How does a small protein grip a long helical surface where oily side chains lie interspersed with charged ones? It has to cover the nonpolar patches without crowding them or stranding a charge away from water. That was the problem posed by EsxT, an ESAT-6-like protein from Mycobacterium tuberculosis, for a 93-residue minibinder that met it with two helices. All structures and binding effects here were computed, and none has been tested experimentally.

Target sequence: MNADPVLSYNFDAIEYSVRQEIHTTAARFNAALQELRSQIAPLQQLWTREAAAAYHAEQLKWHQAASALNEILIDLGNAVRHGADDVAHADRRAAGAWAR

Starting binder: MSPAERERLAERLLRQMRAAGRIVRRELAELRALIRAFKRWERRVERGEFASDEEAARELRRLAREADRLLETAGRDAREWTRLVRAYNRVRA

Here is the predicted structure of the unmutated complex.
């Protein structure tokens, strides 16, 4: 038997937990992407030869991919925040029937 | 859609959102492992462990390609996660 508080079903508590997991994961992924970018920046100073030019093209590709992913994770975080706000708004409207 | 049907759909979407989250968290762990690989590469350069700048560049390019593939995959999986969140929001709206 699981001693976790989920022994009794609670849809609202599960929803809240899932939204928090999404927000936390997106934030941690963005932090890891920033760490990756900072790890690479000093390496550019090691390359002054023709081989460095070829490597620079590869760096540009994956910088672009990292930027694209960062934008997607921001959008995911926004979707989570906007959804939570929309649900709260709907609940207030239902509770206050046209009192708004 | 009936209130009961809507509730069952919402529950299914929450489960799918959690599953998508596990996939992206796994990819986060892979990204952190790649960051460690870049740090190891940097140390090898500092210690003179590569036979040439060309060899160092080849290894760094290999790591960069692996990172690009991972980021592309994570992008697709994060998009799917976002779609599931938006579908859930519509059911709950």
């Amino acid at each position: 038997m699981n001693a976790d508080p989920v022994l009794s079903y609670n849809f609202d508590a599960i929803e809240y937990s899932v939204r928090q997991e999404i927000h936390t994961t997106a934030a941690r992924f963005n932090a890891a992407l920033q760490e990756l970018r900072s790890q690479i920046a000093p390496l550019q100073q090691l390359w002054t030869r023709e081989a460095a030019a070829a490597y620079h093209a590869e760096q540009l590709k994956w910088h672009q991919a990292a930027s694209a992913l960062n934008e997607i994770l921001i959008d995911l975080g926004n979707a989570v925040r906007h959804g939570a706000d929309d649900v709260a708004h709907a609940d207030r409207r239902a509770a206050g029937a046209w009192a708004r | 859609m009936s209130p009961a049907e809507r509730e069952r759909l919402a529950e299914r979407l929450l489960r799918q959102m959690r599953a998508a989250g596990r996939i992206v968290r796994r990819e986060l762990a892979e990204l952190r492992a790649l960051i460690r690989a870049f740090k190891r590469w940097e140390r090898r350069v500092e210690r003179g462990e590569f036979a040439s700048d060309e060899e160092a560049a080849r290894e760094l390019r290999r790591l960069a390609r692996e990172a690009d593939r991972l980021l592309e995959t994570a992008g697709r999986d994060a998009r799917e996660w976002t779609r599931l969140v938006r579908a859930y929001n519509r059911v709950r709206a």

Round one applied the swaps D53R, A74L and V85F to the starting binder. Asp53 had no steady partner, Ala74 touched target Leu69, and Val85 rested on target Ala79 and Val80. The variant slightly underperformed in silico and was dropped. Its placement on the target was too uncertain for contacts to explain why.

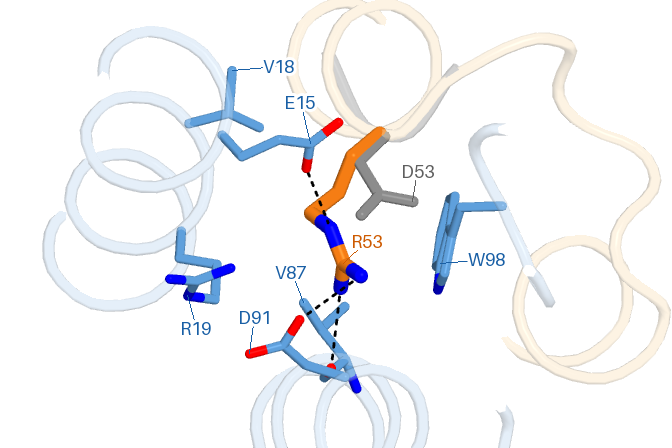
D53R, with the old binder overlaid on the new pose, the old side chain gray, the new one orange, and target residues including Glu15, Arg19 and Asp91 blue. Here and below, any dashes link polar atoms that lie close in one sampled model; only those that persist from model to model count as bonds in the text.

Round two tried E42S, D68V and Y88K. Glu42 had hydrogen-bonded to target Gln39, Asp68 had grazed target Lys61, Trp62 and Ala65, and Tyr88 had hydrogen-bonded to target Glu15. Predicted binding improved, making this the running best. Ser42 gave up the hydrogen bond, but Val68 settled against Lys61 and Trp62, and Lys88 formed a salt bridge with Glu15. Either gain could have helped.

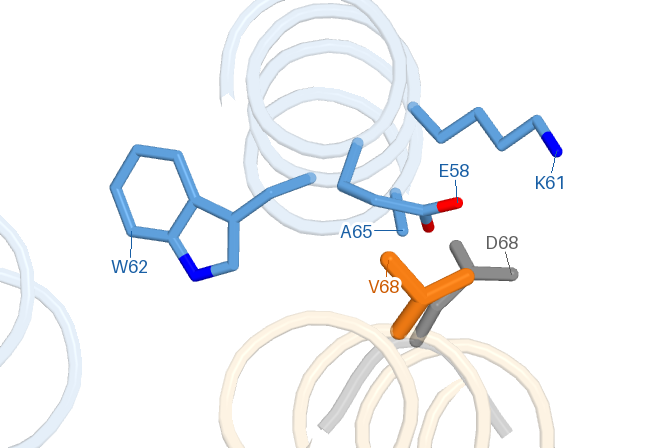
D68V beside target Glu58, Lys61, Trp62 and Ala65.

Next came E7T, N89D and R92F. Glu7 had no regular partner, Asn89 hydrogen-bonded to the target's Arg19 and Ala79 backbone, and Arg92 paired with target Glu15. This set underperformed in silico. Phe92 reached target Asp4, Leu7 and Phe11, but those polar links vanished and Asp89 sat near Glu15. Trading attraction for repulsion probably outweighed the new packing.

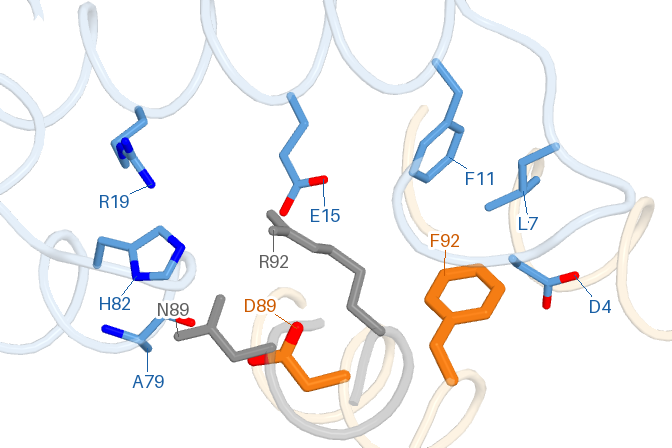
R92F and N89D with target residues including Phe11, Glu15 and Arg19.

Round four combined E72L, K88N and N89Q. Glu72 had only brushed target Ala65, while Lys88 and Asn89 held the polar links to target Glu15, Arg19 and Ala79. The swaps were predicted to impair binding severely. No reliable pose emerged, so disruption of those links remained only a guess.

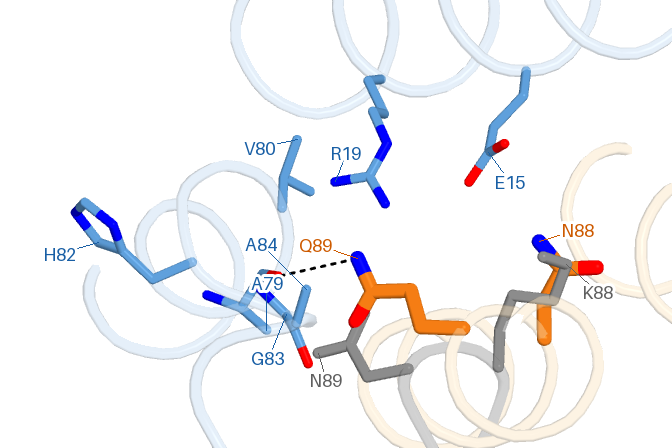
N89Q and K88N with target residues including Glu15, Arg19 and Ala79.

Round five made one swap, A64F, at an alanine that scarcely reached target Tyr55 and Glu58. It outperformed the running best in silico by a wide margin and was kept. The ring lay against target Ile40, Glu58, Gln59 and Trp62. It probably filled space between the target's helices that a methyl group had left open, burying nonpolar surface.

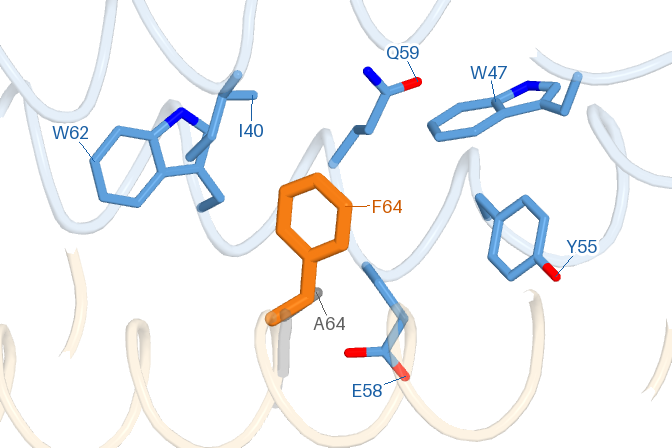
A64F among target Ile40, Trp47, Tyr55, Glu58, Gln59 and Trp62.

L31W followed, replacing a leucine that sat on target Phe29 and Ala32. Predicted binding weakened. Trp31 met target Phe29, Leu33 and Leu36, but binder Glu27 lost Phe29, and binder Ile35 lost Ala32 and Leu36. The bulky ring may have pushed its neighbors off an already fitted surface.

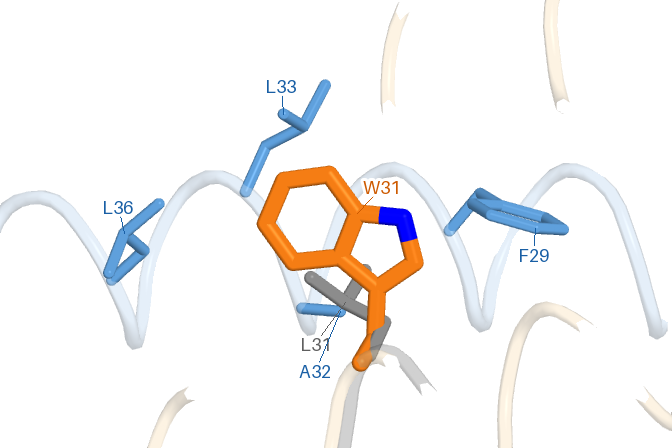
L31W beside target Phe29, Ala32, Leu33 and Leu36.

Round seven brought F38L, G75W and T82R. Phe38 had covered target Leu36, Ile40 and Leu43, Gly75 had skimmed target Leu69 and Ile72, and Thr82 had touched target Asp75 and Leu76. The trio underperformed in silico. Arg82 gained a salt bridge to Asp75 and Trp75 reached target Ala68, but Leu38 missed Leu36 and Ile40, and binder Phe64 lost target Trp62. Poorer nonpolar packing was a plausible cause.

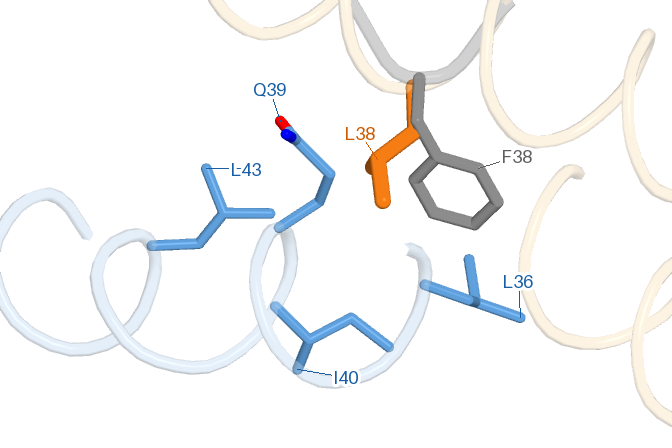
F38L beside target Leu36, Gln39, Ile40 and Leu43.

In round eight, M17V replaced a methionine lying against target Val18. The swap was predicted to impair binding. Val17 made only glancing contact with target Val18 and Ile22, suggesting that a short, branched side chain could not span the gap as methionine had.

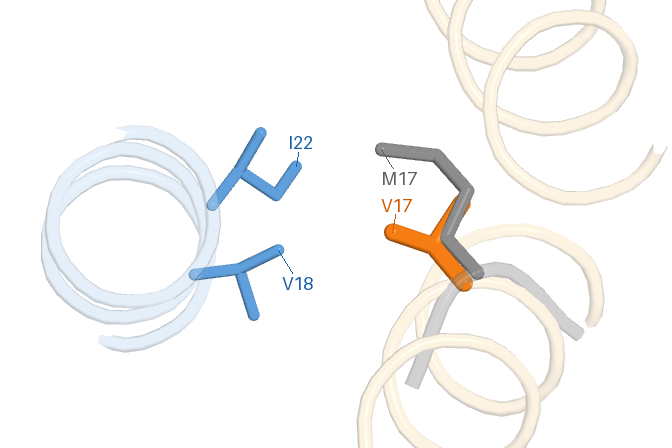
M17V beside target Val18 and Ile22.

Round nine tested V45F, E72R and K88Y. Val45 had no lasting contact, Glu72 grazed target Ala65, and Lys88 paired with target Glu15. The design slightly outperformed the running best in silico and replaced it. Phe45 reached target loop residues Leu46 and Thr48, Arg72 stayed peripheral, and the restored Tyr88 hydrogen-bonded to Glu15 while touching target Phe11. Extra packing by either ring could explain the small gain.

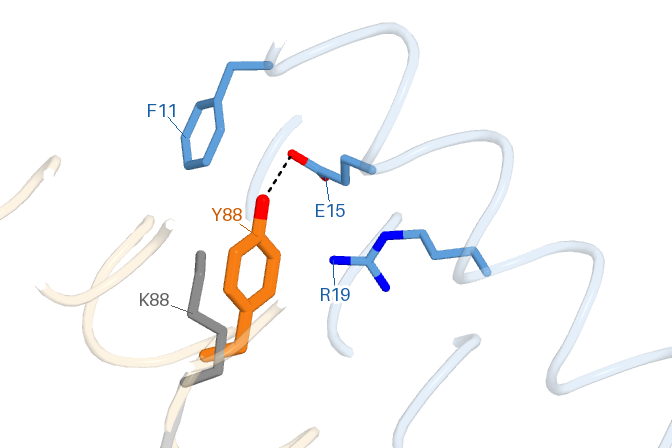
K88Y beside target Phe11, Glu15 and Arg19.

R18M, V68Y and V85W came next. Arg18 had hydrogen-bonded to target Ser17, Val68 had touched target Lys61 and Trp62, and Val85 had rested on target Ala79 and Val80. Predicted binding slipped slightly. Trp85 extended to target Val18, Ile22 and Gly83, but Met18 lost the hydrogen bond and Tyr68 exchanged Trp62 for target Ala65. Those losses may have offset the tryptophan's wider reach.

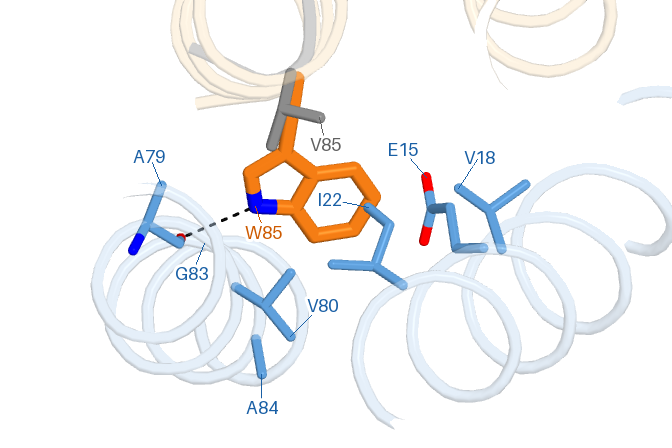
V85W with target residues including Val18, Ile22, Ala79 and Val80.

Round eleven introduced F38M, R86V and N89Y. Phe38 lay on target Leu36, Ile40 and Leu43, Arg86 formed a salt bridge with target Asp75, and Asn89 linked target Arg19 and Ala79. The combination underperformed in silico. The binder shifted, and although Tyr89 hydrogen-bonded to target Glu15, the earlier polar links disappeared and Met38 missed Ile40 and Leu43. Any of these changes could have contributed.

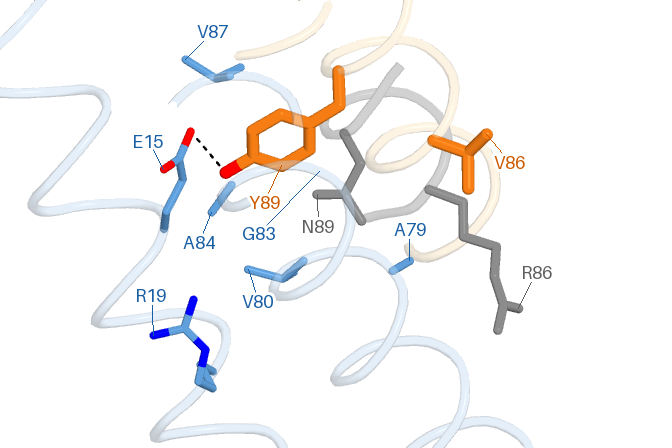
N89Y and R86V with target residues including Glu15, Arg19, Ala79 and Gly83.

V24I then lengthened a valine that touched target Phe29. Predicted binding was essentially unchanged, and valine stayed. Ile24 also reached target Thr25, but contacts elsewhere came and went, apparently leaving no net benefit.

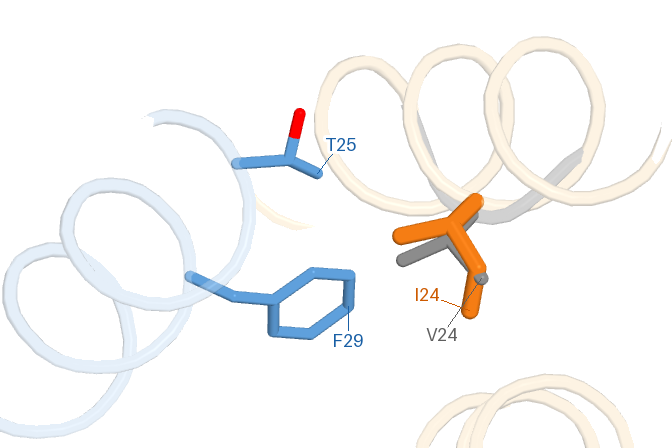
V24I beside target Thr25 and Phe29.

Round thirteen grouped V24S, F64L and Y88H. Val24 touched target Phe29, Phe64 nestled among target Ile40, Leu43, Tyr55, Glu58 and Trp62, and Tyr88 engaged target Phe11 and Glu15. The variant roughly tied in silico and was not adopted. Ser24 made little contact, Leu64 kept most of the ring's partners, and His88 hydrogen-bonded to target Arg19. This hinted that position 64 needed nonpolar bulk more than aromaticity.

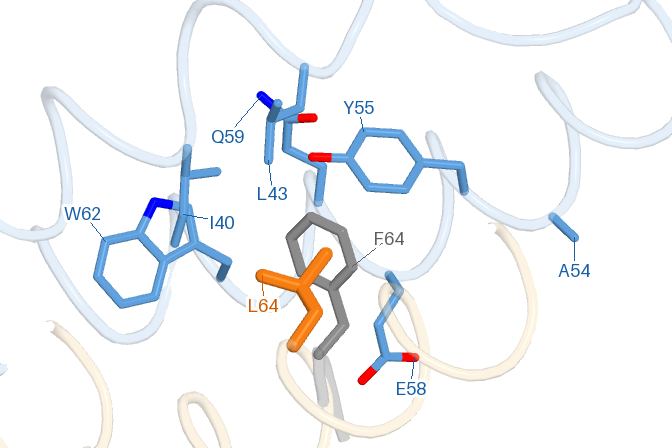
F64L with target residues including Ile40, Tyr55 and Trp62.

Round fourteen tried R44K, V68T and L71F. Arg44 had no steady partner, Val68 touched target Lys61 and Trp62, and Leu71 met target Leu33, Trp62, Ala65, Ala66 and Leu69. Together they were predicted to impair binding slightly. Lys44 remained unengaged, Thr68 hydrogen-bonded to the Trp62 backbone, and Phe71 kept leucine's partners, perhaps fitting them less comfortably.

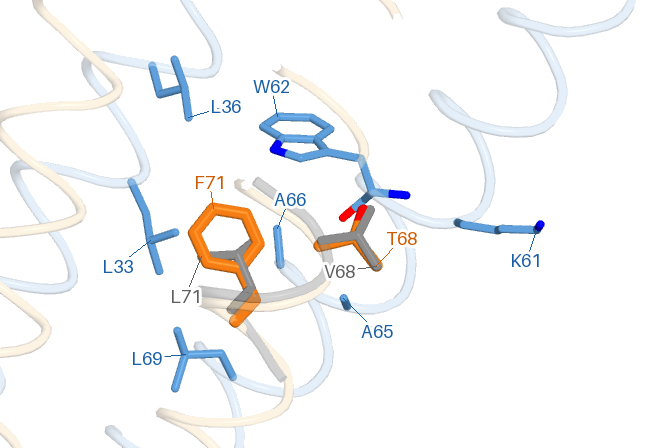
L71F and V68T with target residues including Leu33, Lys61, Trp62 and Leu69.

V68T was then tested alone, again replacing the valine against target Lys61 and Trp62. It performed about as well as the running best in silico and was not kept. Thr68 retained Lys61 and traded packing on Trp62 for a hydrogen bond to its backbone, seemingly an even exchange. That pointed tentatively to L71F for the previous dip, since binder position 44 made no steady contact.

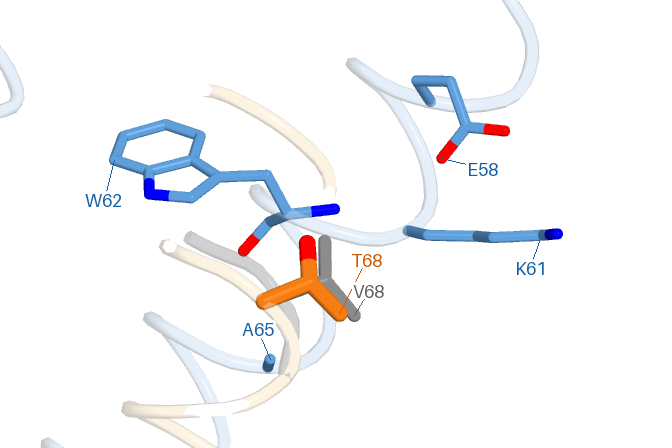
V68T beside target Glu58, Lys61, Trp62 and Ala65.

Round sixteen combined A10M, L28E and F45H. Ala10 had touched target Phe11, Leu28 target Arg28 and Phe29, and Phe45 target Leu46 and Thr48. Predicted binding held level, so the running best stood. Met10 kept Phe11, Glu28 added a salt bridge to Arg28, and His45 retained only Leu46. The bridge may have gained little, as ion pairs must compete with water.

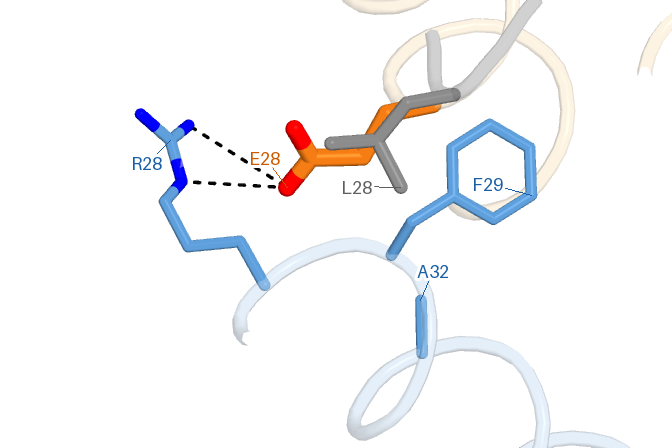
L28E beside target Arg28, Phe29 and Ala32.

In round seventeen, G75L replaced the glycine that skimmed target Leu69 and Ile72. It underperformed in silico. Leu75 contacted target Ala68 and Ile72, but binder Leu31, Phe38 and Trp41 lost target Leu36, Leu43 and Leu46, respectively. Bulk here may have propped the proteins apart, which would also fit the earlier result with G75W.

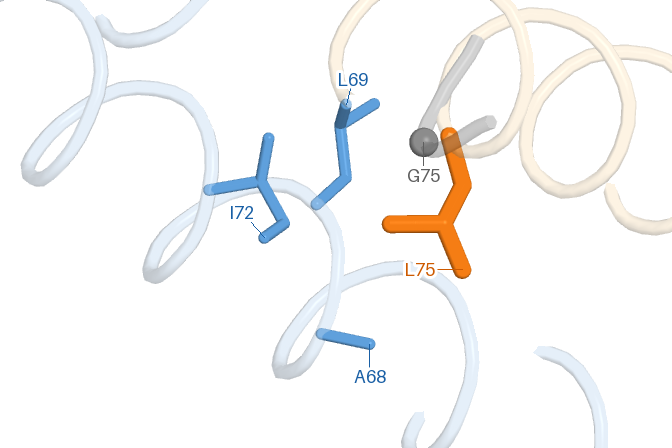
G75L beside target Ala68, Leu69 and Ile72.

The overall best was the design from round nine, which differed from the start by E42S, V45F, A64F, D68V and E72R. It far outperformed the starting binder in silico, with a confidently modeled interface.

Final binder: MSPAERERLAERLLRQMRAAGRIVRRELAELRALIRAFKRWSRRFERGEFASDEEAARELRRLFREAVRLLRTAGRDAREWTRLVRAYNRVRA

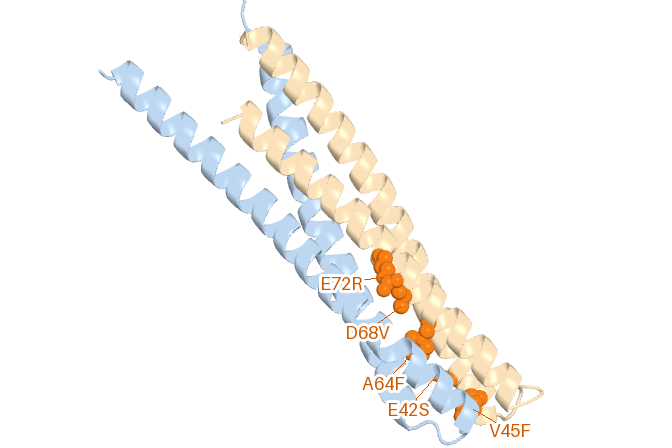
The final complex, with the target pale blue, the binder pale orange and side chains that differ from the start as orange spheres.

The predictions most clearly favored a large nonpolar side chain at binder position 64, facing target Ile40, Tyr55 and Trp62. Phenylalanine gave the only isolated gain, and leucine appeared tolerable. Elsewhere, single swaps favored matching size to space: a long methionine at 17, a moderate leucine at 31 and glycine at 75, with valine or threonine equally acceptable at 68.

Combined swaps gave weaker support for binder Phe38, Phe45 and Leu71 on nonpolar patches, and for polar partners near the binder's end: Arg86 for target Asp75, Asn89 for target Arg19 and Ala79, and Tyr88 and Arg92 for target Glu15. The models argued against placing an acid near Glu15, shortening binder Met17, or adding bulk at binder positions 31 and 75, where new contacts came at the expense of existing ones.